# A nanobody against ferrous iron transport protein A

Our target is ferrous iron transport protein A, from Bacillota.

Target sequence: MTLDKLGPGQAGVILELNTGGGMRRRLMDLGFSAGEHVECVLKSPPGDPRAYLVRGTVTALRGKDAAEITVRAEDGACNMCLAARCNSGAENKEG

Starting nanobody, numbered sequentially along the chain: QVQLQESGGGLVAAGGSLRLSCAASGNIDSIVLTGWYRQAPGKERELVASIFSNGITLYADSVKGRFTISRDNAKNTVYLAMASLKPEDTAVYYCAALDIDYINPFANLHDQMNYWGQGTQVTVSS

The predicted pose of the binder on its target:
């Protein structure tokens, strides 16, 4: 899944940055690198901006930039960040 | 157009407790983060604790387990309950708030606070 799919209070582990060039380097300087724990702490009602806790720092990102970051949701978090789907179980095939 | 007023500072013996209050007024509808900062003489201002409008809280490692941040939405007031106070906690404590409309991407949120109170002194005697 991509980082933009984490809702507030949900966490995951960064697997890959799919952005290139200077943006990739800037994200890595802010702590976004493979293997790091990430938690969404803010998602505005329109969806932008978003804020993520990584390595003790809360960084704002635009939704389109968060969509370029592949994450694995942690145990207890759903693929789609939808608790209702996790409660039904059968609707979440690839979980 | 947002005013923040701190209160609750004072002199307290080591091991004691205080509760700071930050009352917000004005056009607060777009405030998404309120935090407490402190600055001791000769030191840089540092984040102590913050609370998002959705209730998520963050703490500096130096205060985890001793300080608690909370919010009373009816009063538009954020509290910092400080327990097990140490002389190292002596500082001016500032309340600050972040307006969602002025957030810059690719930057630390806690470096972008838009509104600041005037500060309240906390002195912990040994």
């Amino acid at each position: 899944m991509t980082l933009d799919k984490l809702g507030p209070g949900q966490a995951g582990v960064i697997l890959e940055l799919n952005t290139g060039g200077g943006m990739r380097r800037r994200l890595m300087d802010l702590g976004f690198s493979a293997g790091e724990h990430v938690e969404c702490v803010l998602k505005s009602p329109p969806g932008d901006p978003r804020a993520y806790l990584v390595r003790g720092t809360v960084t704002a990102l635009r939704g389109k930039d968060a969509a370029e970051i592949t994450v694995r949701a942690e145990d207890g978090a759903c693929n789609m960040c939808l608790a209702a789907r996790c409660n039904s179980g059968a609707e979440n095939k690839e979980g | 157009q947002v005013q923040l007023q701190e209160s609750g500072g004072g002199l307290v013996a080591a091991g004691g407790s205080l509760r700071l209050s930050c009352a917000a007024s004005g056009n607060i509808d777009s405030i998404v983060l309120t935090g407490w900062y402190r600055q001791a003489p000769g030191k840089e201002r540092e984040l102590v604790a913050s609370i998002f409008s959705n209730g998520i809280t963050l703490y500096a490692d130096s205060v985890k387990g001793r300080f608690t941040i909370s919010r009373d939405n009816a009063k538009n007031t954020v509290y910092l309950a400080m327990a097990s106070l140490k002389p190292e906690d002596t500082a001016v404590y500032y309340c600050a708030a972040l307006d969602i409309d002025y957030i810059n991407p690719f930057a630390n949120l806690h470096d972008q606070m838009n509104y600041w109170g005037q500060g309240t002194q906390v002195t912990v005697s040994s």

Every structure and binding change here is a computer's prediction, not an experimental observation.

## CDR3 and the target's loop and strand

Our first candidate puts tyrosine in place of the binder's Ile100, in CDR3, and the prediction is an improvement on the starting design. Isoleucine lies against the target's loop at Ser44 and Pro49, while tyrosine meets Ser44, Pro45 and Pro46. Aromatic rings stack well on prolines, which may explain the gain. This becomes the reference, our best design so far.

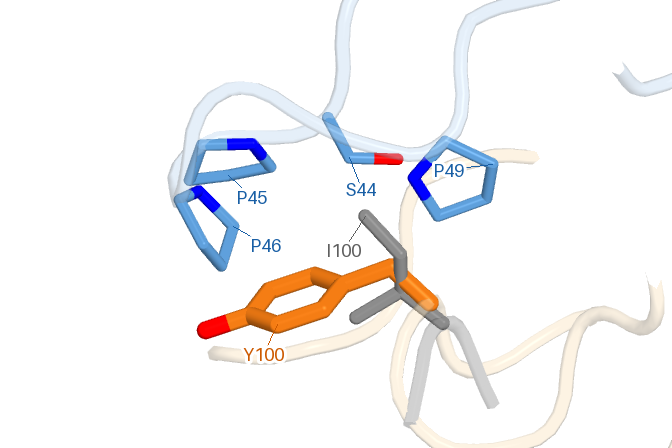
Tyrosine (orange) in place of Ile100 (gray), with the target's Ser44, Pro45, Pro46 and Pro49 in blue. Only one of the repeated predictions is pictured each time, with dashes for its possible hydrogen bonds; the text goes by what most predictions agree on, which may be fewer bonds.

Carrying alanine in place of Ile103, the nanobody is predicted to bind far more weakly than the reference. Isoleucine rests on the target's Pro49, which alanine hardly reaches. Elsewhere, the binder's Phe52 gains the target's Val58, and its Ile56 loses the target's Pro8. The missing nonpolar cover over Pro49 is the likely cost.

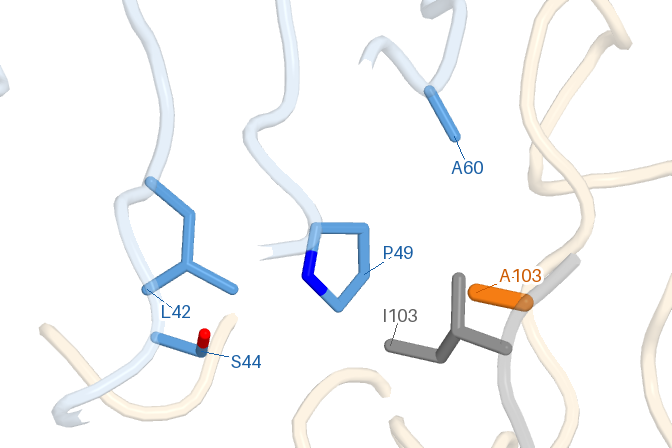
Alanine in place of Ile103, near the target's Leu42, Ser44, Pro49 and Ala60.

If we put glycine in place of Leu109, predicted binding is far poorer. Leucine sits against Val58 on a target strand, and their backbones share a hydrogen bond. With glycine there is no reliable pose to inspect, though losing the side chain and loosening the loop could both matter.

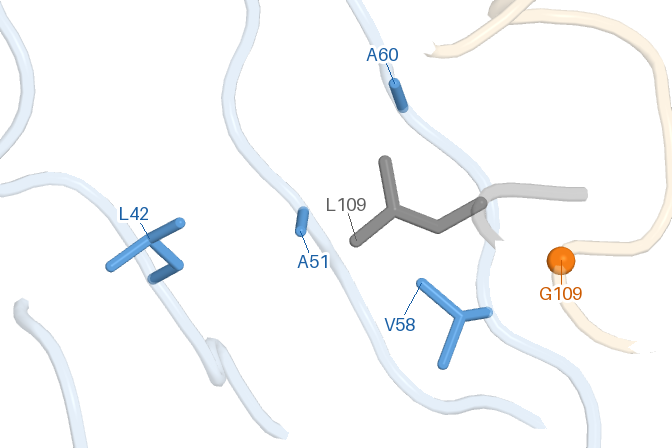
Glycine in place of Leu109, with the target's Leu42, Ala51, Val58 and Ala60.

Now valine in place of Leu109: a predicted step up from the reference. The backbone bond and the contact with the target's Val58 survive, and valine also touches Ala60. Its compact, branched shape favors an extended backbone, which plausibly suits pairing with a strand. We carry it forward alongside Tyr100.

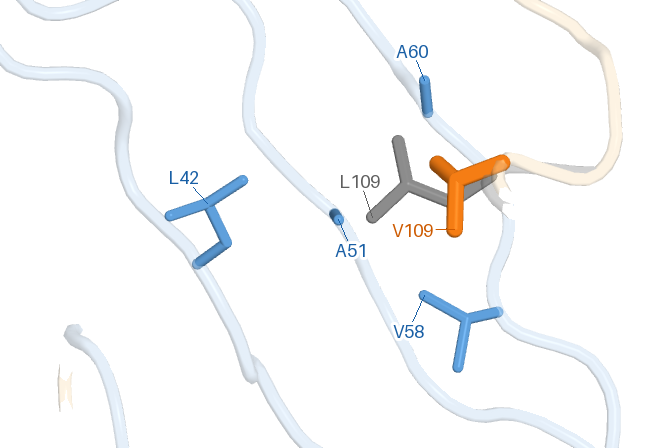
Valine in place of Leu109, with the target's Leu42, Ala51, Val58 and Ala60.

With tryptophan in place of Pro105, we expect a much weaker binder. Proline contacts the target's Leu61 and Arg62, and tryptophan adds Pro49 and Ala60. But the whole pose shifts, and the binder's Tyr100 leaves Ser44 and Pro45 for Pro49. The large ring seems to fit only at its neighbors' expense.

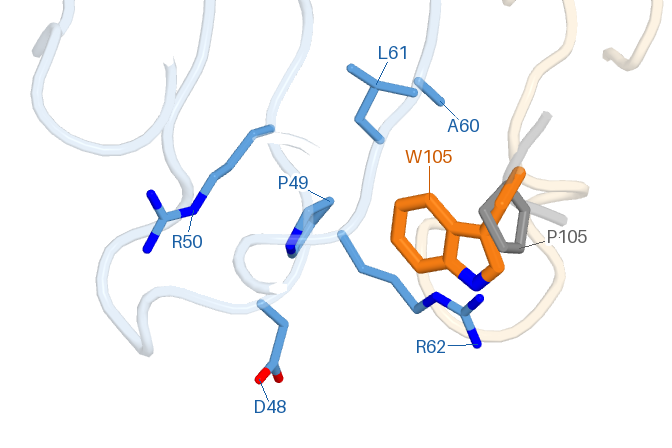
Tryptophan in place of Pro105, near the target's Pro49, Ala60, Leu61 and Arg62.

If the swap is glutamate in place of Tyr100, computed binding is poorer. Tyrosine's seat on the target's Ser44, Pro45 and Pro46 gives way to a faint brush with Ser44 and Pro49. A charged side chain presumably has little to offer these prolines.

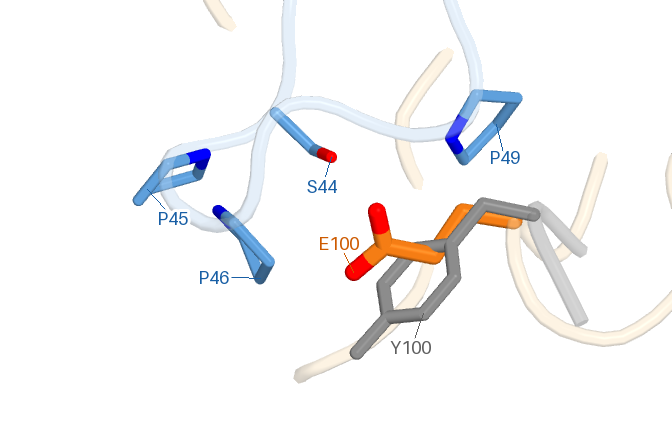
Glutamate in place of Tyr100, beside the target's Ser44, Pro45, Pro46 and Pro49.

## The CDR2 side

Next comes glutamate in place of the binder's Asn54, modelled as an improvement on the reference. Asparagine hydrogen-bonds to the backbone of the target's Val41, whereas glutamate lies against Pro8. The binder's Phe106 also loses a backbone hydrogen bond to the target's Arg26. These contacts don't explain the gain, but Glu54 joins Tyr100 and Val109 in the reference.

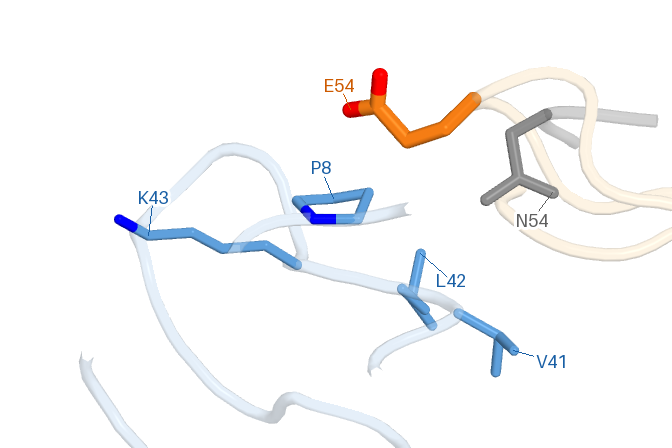
Glutamate in place of Asn54, with the target's Pro8, Val41, Leu42 and Lys43.

Carrying serine in place of its own Thr57, the nanobody is predicted to bind much as before. Neither residue makes a lasting contact with the target, so removing a methyl group probably matters little. We keep threonine.

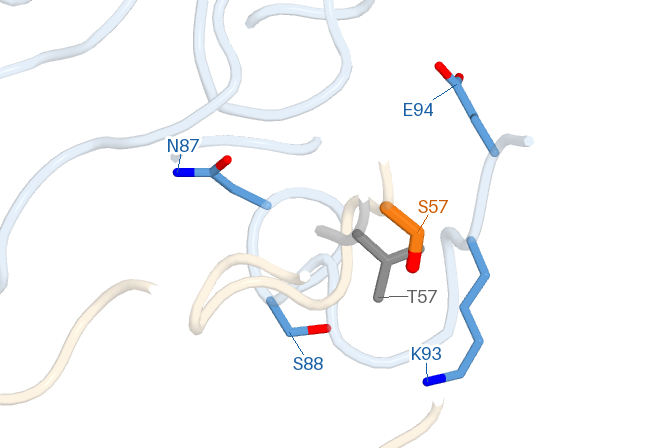
Serine in place of the binder's Thr57, with the target's Asn87, Ser88, Lys93 and Glu94.

## CDR3 along the helices and loops

If we put methionine in place of Phe106, predicted binding is comparable. Phenylalanine touches the target's helical residues Met23, Arg26, Leu27, Leu30 and Asp65, plus Leu61 on a strand. Methionine gives up Leu61 and Asp65, keeps the backbone bond to Ala60, and adds one from its backbone to Arg26. A flexible nonpolar chain apparently serves as well, and the reference stands.

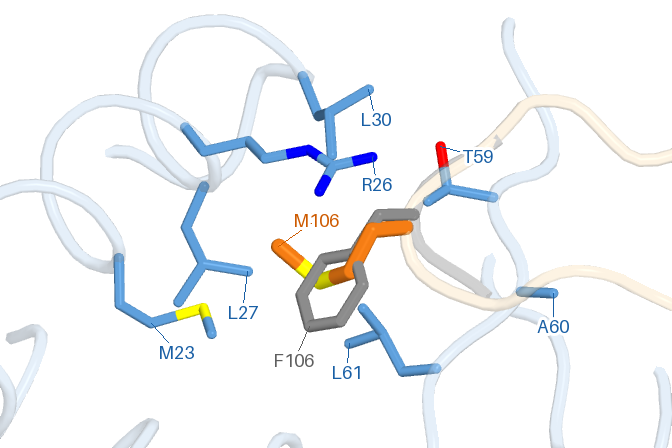
Methionine in place of Phe106, among the target's Met23, Arg26, Leu27, Leu30, Ala60 and Leu61.

Then methionine in place of Tyr100: a predicted step back. It reaches the same target residues, Ser44, Pro45 and Pro46, although the binder's Phe106 loses the target's Leu30. Reaching this loop may not be enough, and a flat ring may simply fit it better.

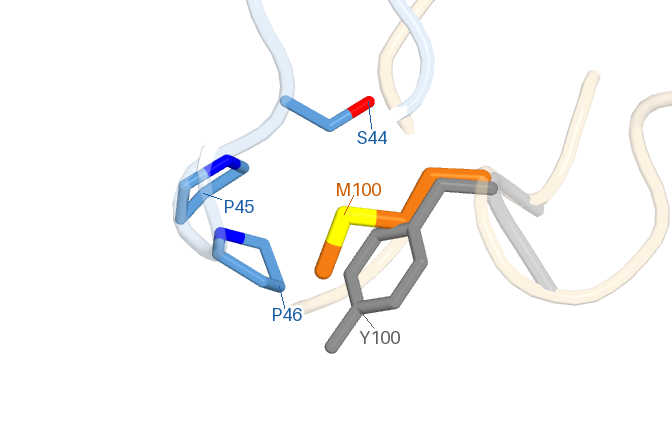
Methionine in place of Tyr100, beside the target's Ser44, Pro45 and Pro46.

With leucine in place of Pro105, we expect binding like the reference's. Leucine keeps the target's Leu61 and Arg62 and adds Ala60. Set beside tryptophan, this suggests room for moderate bulk only. Proline stays.

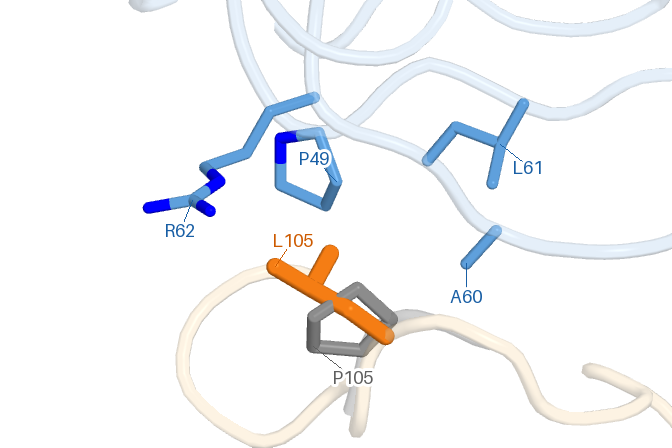
Leucine in place of Pro105, near the target's Pro49, Ala60, Leu61 and Arg62.

If the swap is leucine in place of Phe106, computed binding is about the same. Of phenylalanine's packing partners, leucine retains only the target's Met23 and Leu30, while its backbone bonds to Ala60 and now Arg26. Nonpolar character and backbone pairing seem to count for more than the ring, though we keep phenylalanine.

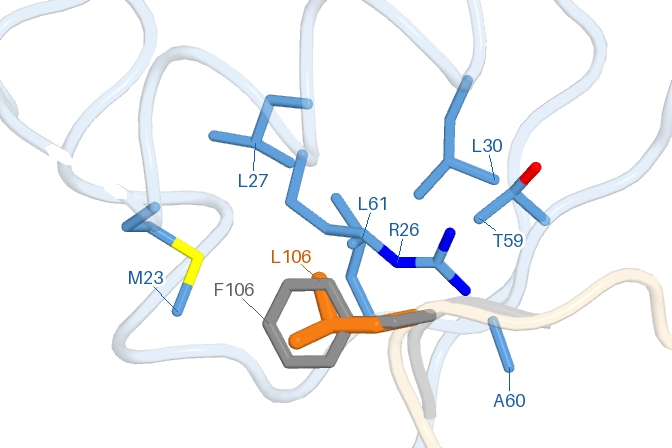
Leucine in place of Phe106, among the target's Met23, Arg26, Leu27, Leu30, Ala60 and Leu61.

Now tyrosine in place of Asn104: no real change in the prediction. Both only graze the target's Ala60, so the added ring probably finds nothing to settle against. Asparagine remains.

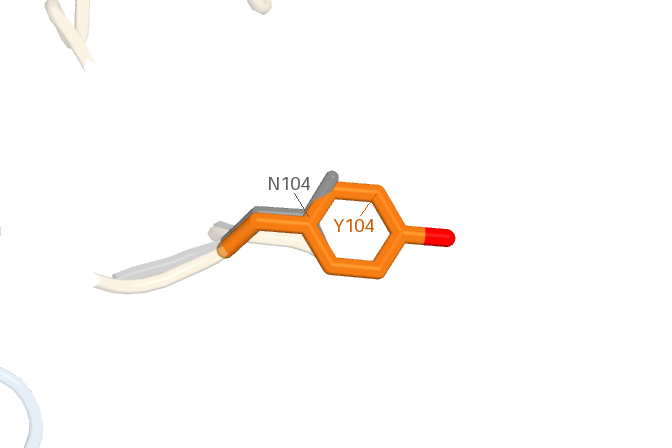
Tyrosine in place of Asn104, with no target residue close enough to be drawn.

## Around the target's Val41 and Leu42

Carrying leucine in place of Val32, in CDR1, the nanobody is predicted to be a far weaker binder. Valine touches only the target's Leu42, and leucine extends to Ser44 and Pro45. Meanwhile the binder's Phe106 loses Leu30 and gains a backbone bond to Arg26. The longer side chain may crowd the loop where our Tyr100 rests.

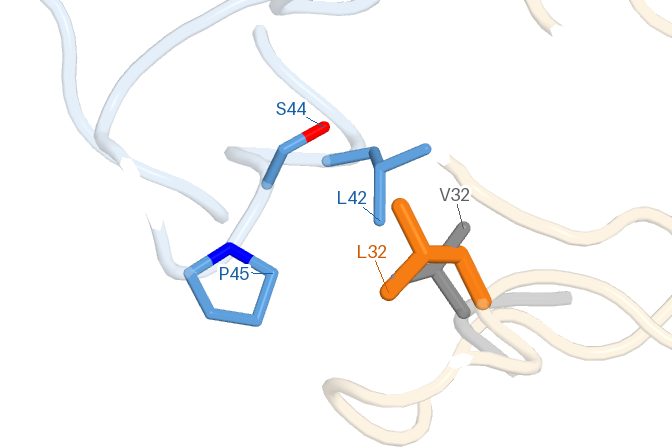
Leucine in place of Val32, with the target's Leu42, Ser44 and Pro45.

If we put tyrosine in place of Glu54, predicted binding is poorer. Tyrosine keeps the target's Pro8, adds Leu42 and Lys43, and hydrogen-bonds to the Lys43 backbone. Those extra contacts don't account for the decline. Perhaps glutamate's negative charge helps near that lysine, but no salt bridge appears.

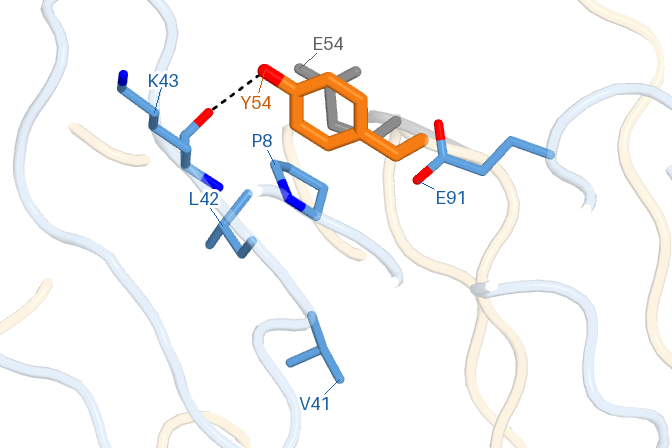
Tyrosine in place of Glu54, with the target's Pro8, Val41, Leu42 and Lys43.

Next, glycine in place of Val32: a modelled loss against the reference. With no side chain, the contact with the target's Leu42 all but disappears. Together with leucine, this suggests a small space that needs filling without crowding.

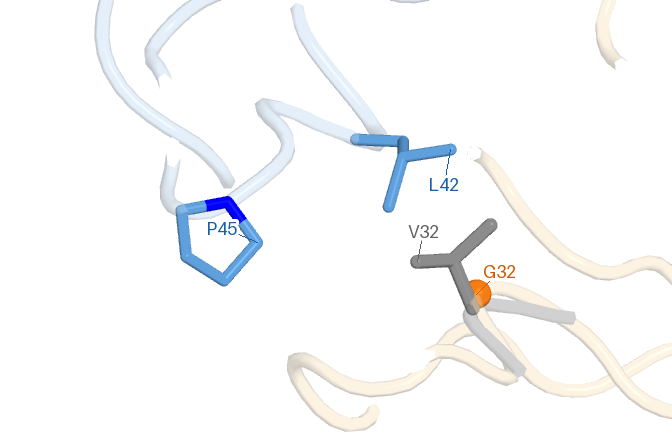
Glycine in place of Val32, with the target's Leu42 and Pro45.

With methionine in place of Phe52, in CDR2, we expect similar binding. Methionine keeps the target's Val41 and Val58 but lets go of Leu42, which the binder's Leu33 picks up. The binder's Ser53 also meets the target's Pro8 and pairs backbones with Val41. These neighbors may make up the difference, and the reference is unchanged.

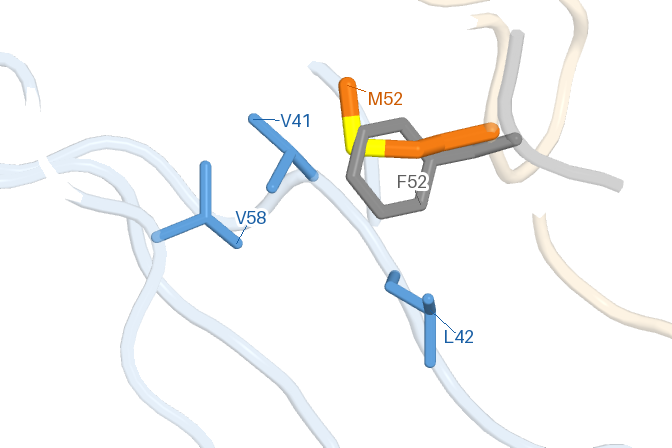
Methionine in place of Phe52, against the target's Val41, Leu42 and Val58.

## What this target wants

Our best design carries tyrosine in place of Ile100, valine in place of Leu109 and glutamate in place of Asn54. It is predicted to bind far better than the start, with a confidently modelled interface.

Its sequence: QVQLQESGGGLVAAGGSLRLSCAASGNIDSIVLTGWYRQAPGKERELVASIFSEGITLYADSVKGRFTISRDNAKNTVYLAMASLKPEDTAVYYCAALDYDYINPFANVHDQMNYWGQGTQVTVSS

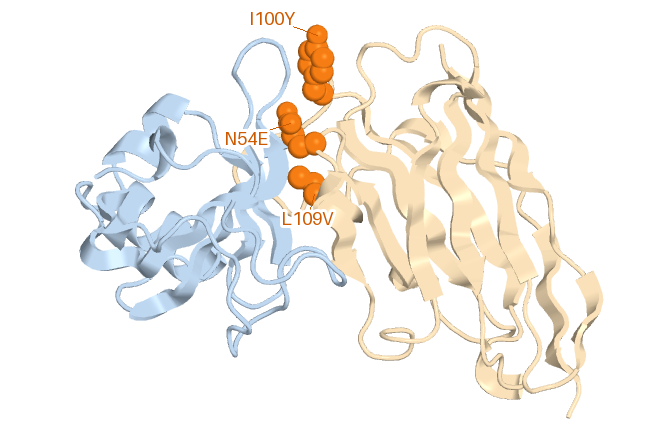
The final complex, with the target pale blue, the binder pale orange and the changed side chains as orange spheres.

The predictions favor a CDR3 whose backbone pairs with the target's strand, through binder positions 106 and 107 at Ala60 and position 109 at Val58. Valine does best of the residues tried at 109. Position 106 faces the target's Met23 and Leu30 and accepts phenylalanine, methionine or leucine. For the proline-rich loop, they favor tyrosine at 100 and isoleucine's bulk at 103.

Around the target's Pro8, Val41 and Leu42, they favor valine at binder position 32, a sizable nonpolar residue at 52 and, for unclear reasons, glutamate at 54. Binder positions 57 and 104 appear indifferent to the swaps tried.

The predictions argue against stripping side chains at 32, 103 or 109, against glutamate or methionine at 100, and against added bulk such as leucine at 32, tyrosine at 54 or tryptophan at 105. Each of those three larger residues touches more of the target, yet is predicted to bind it less well.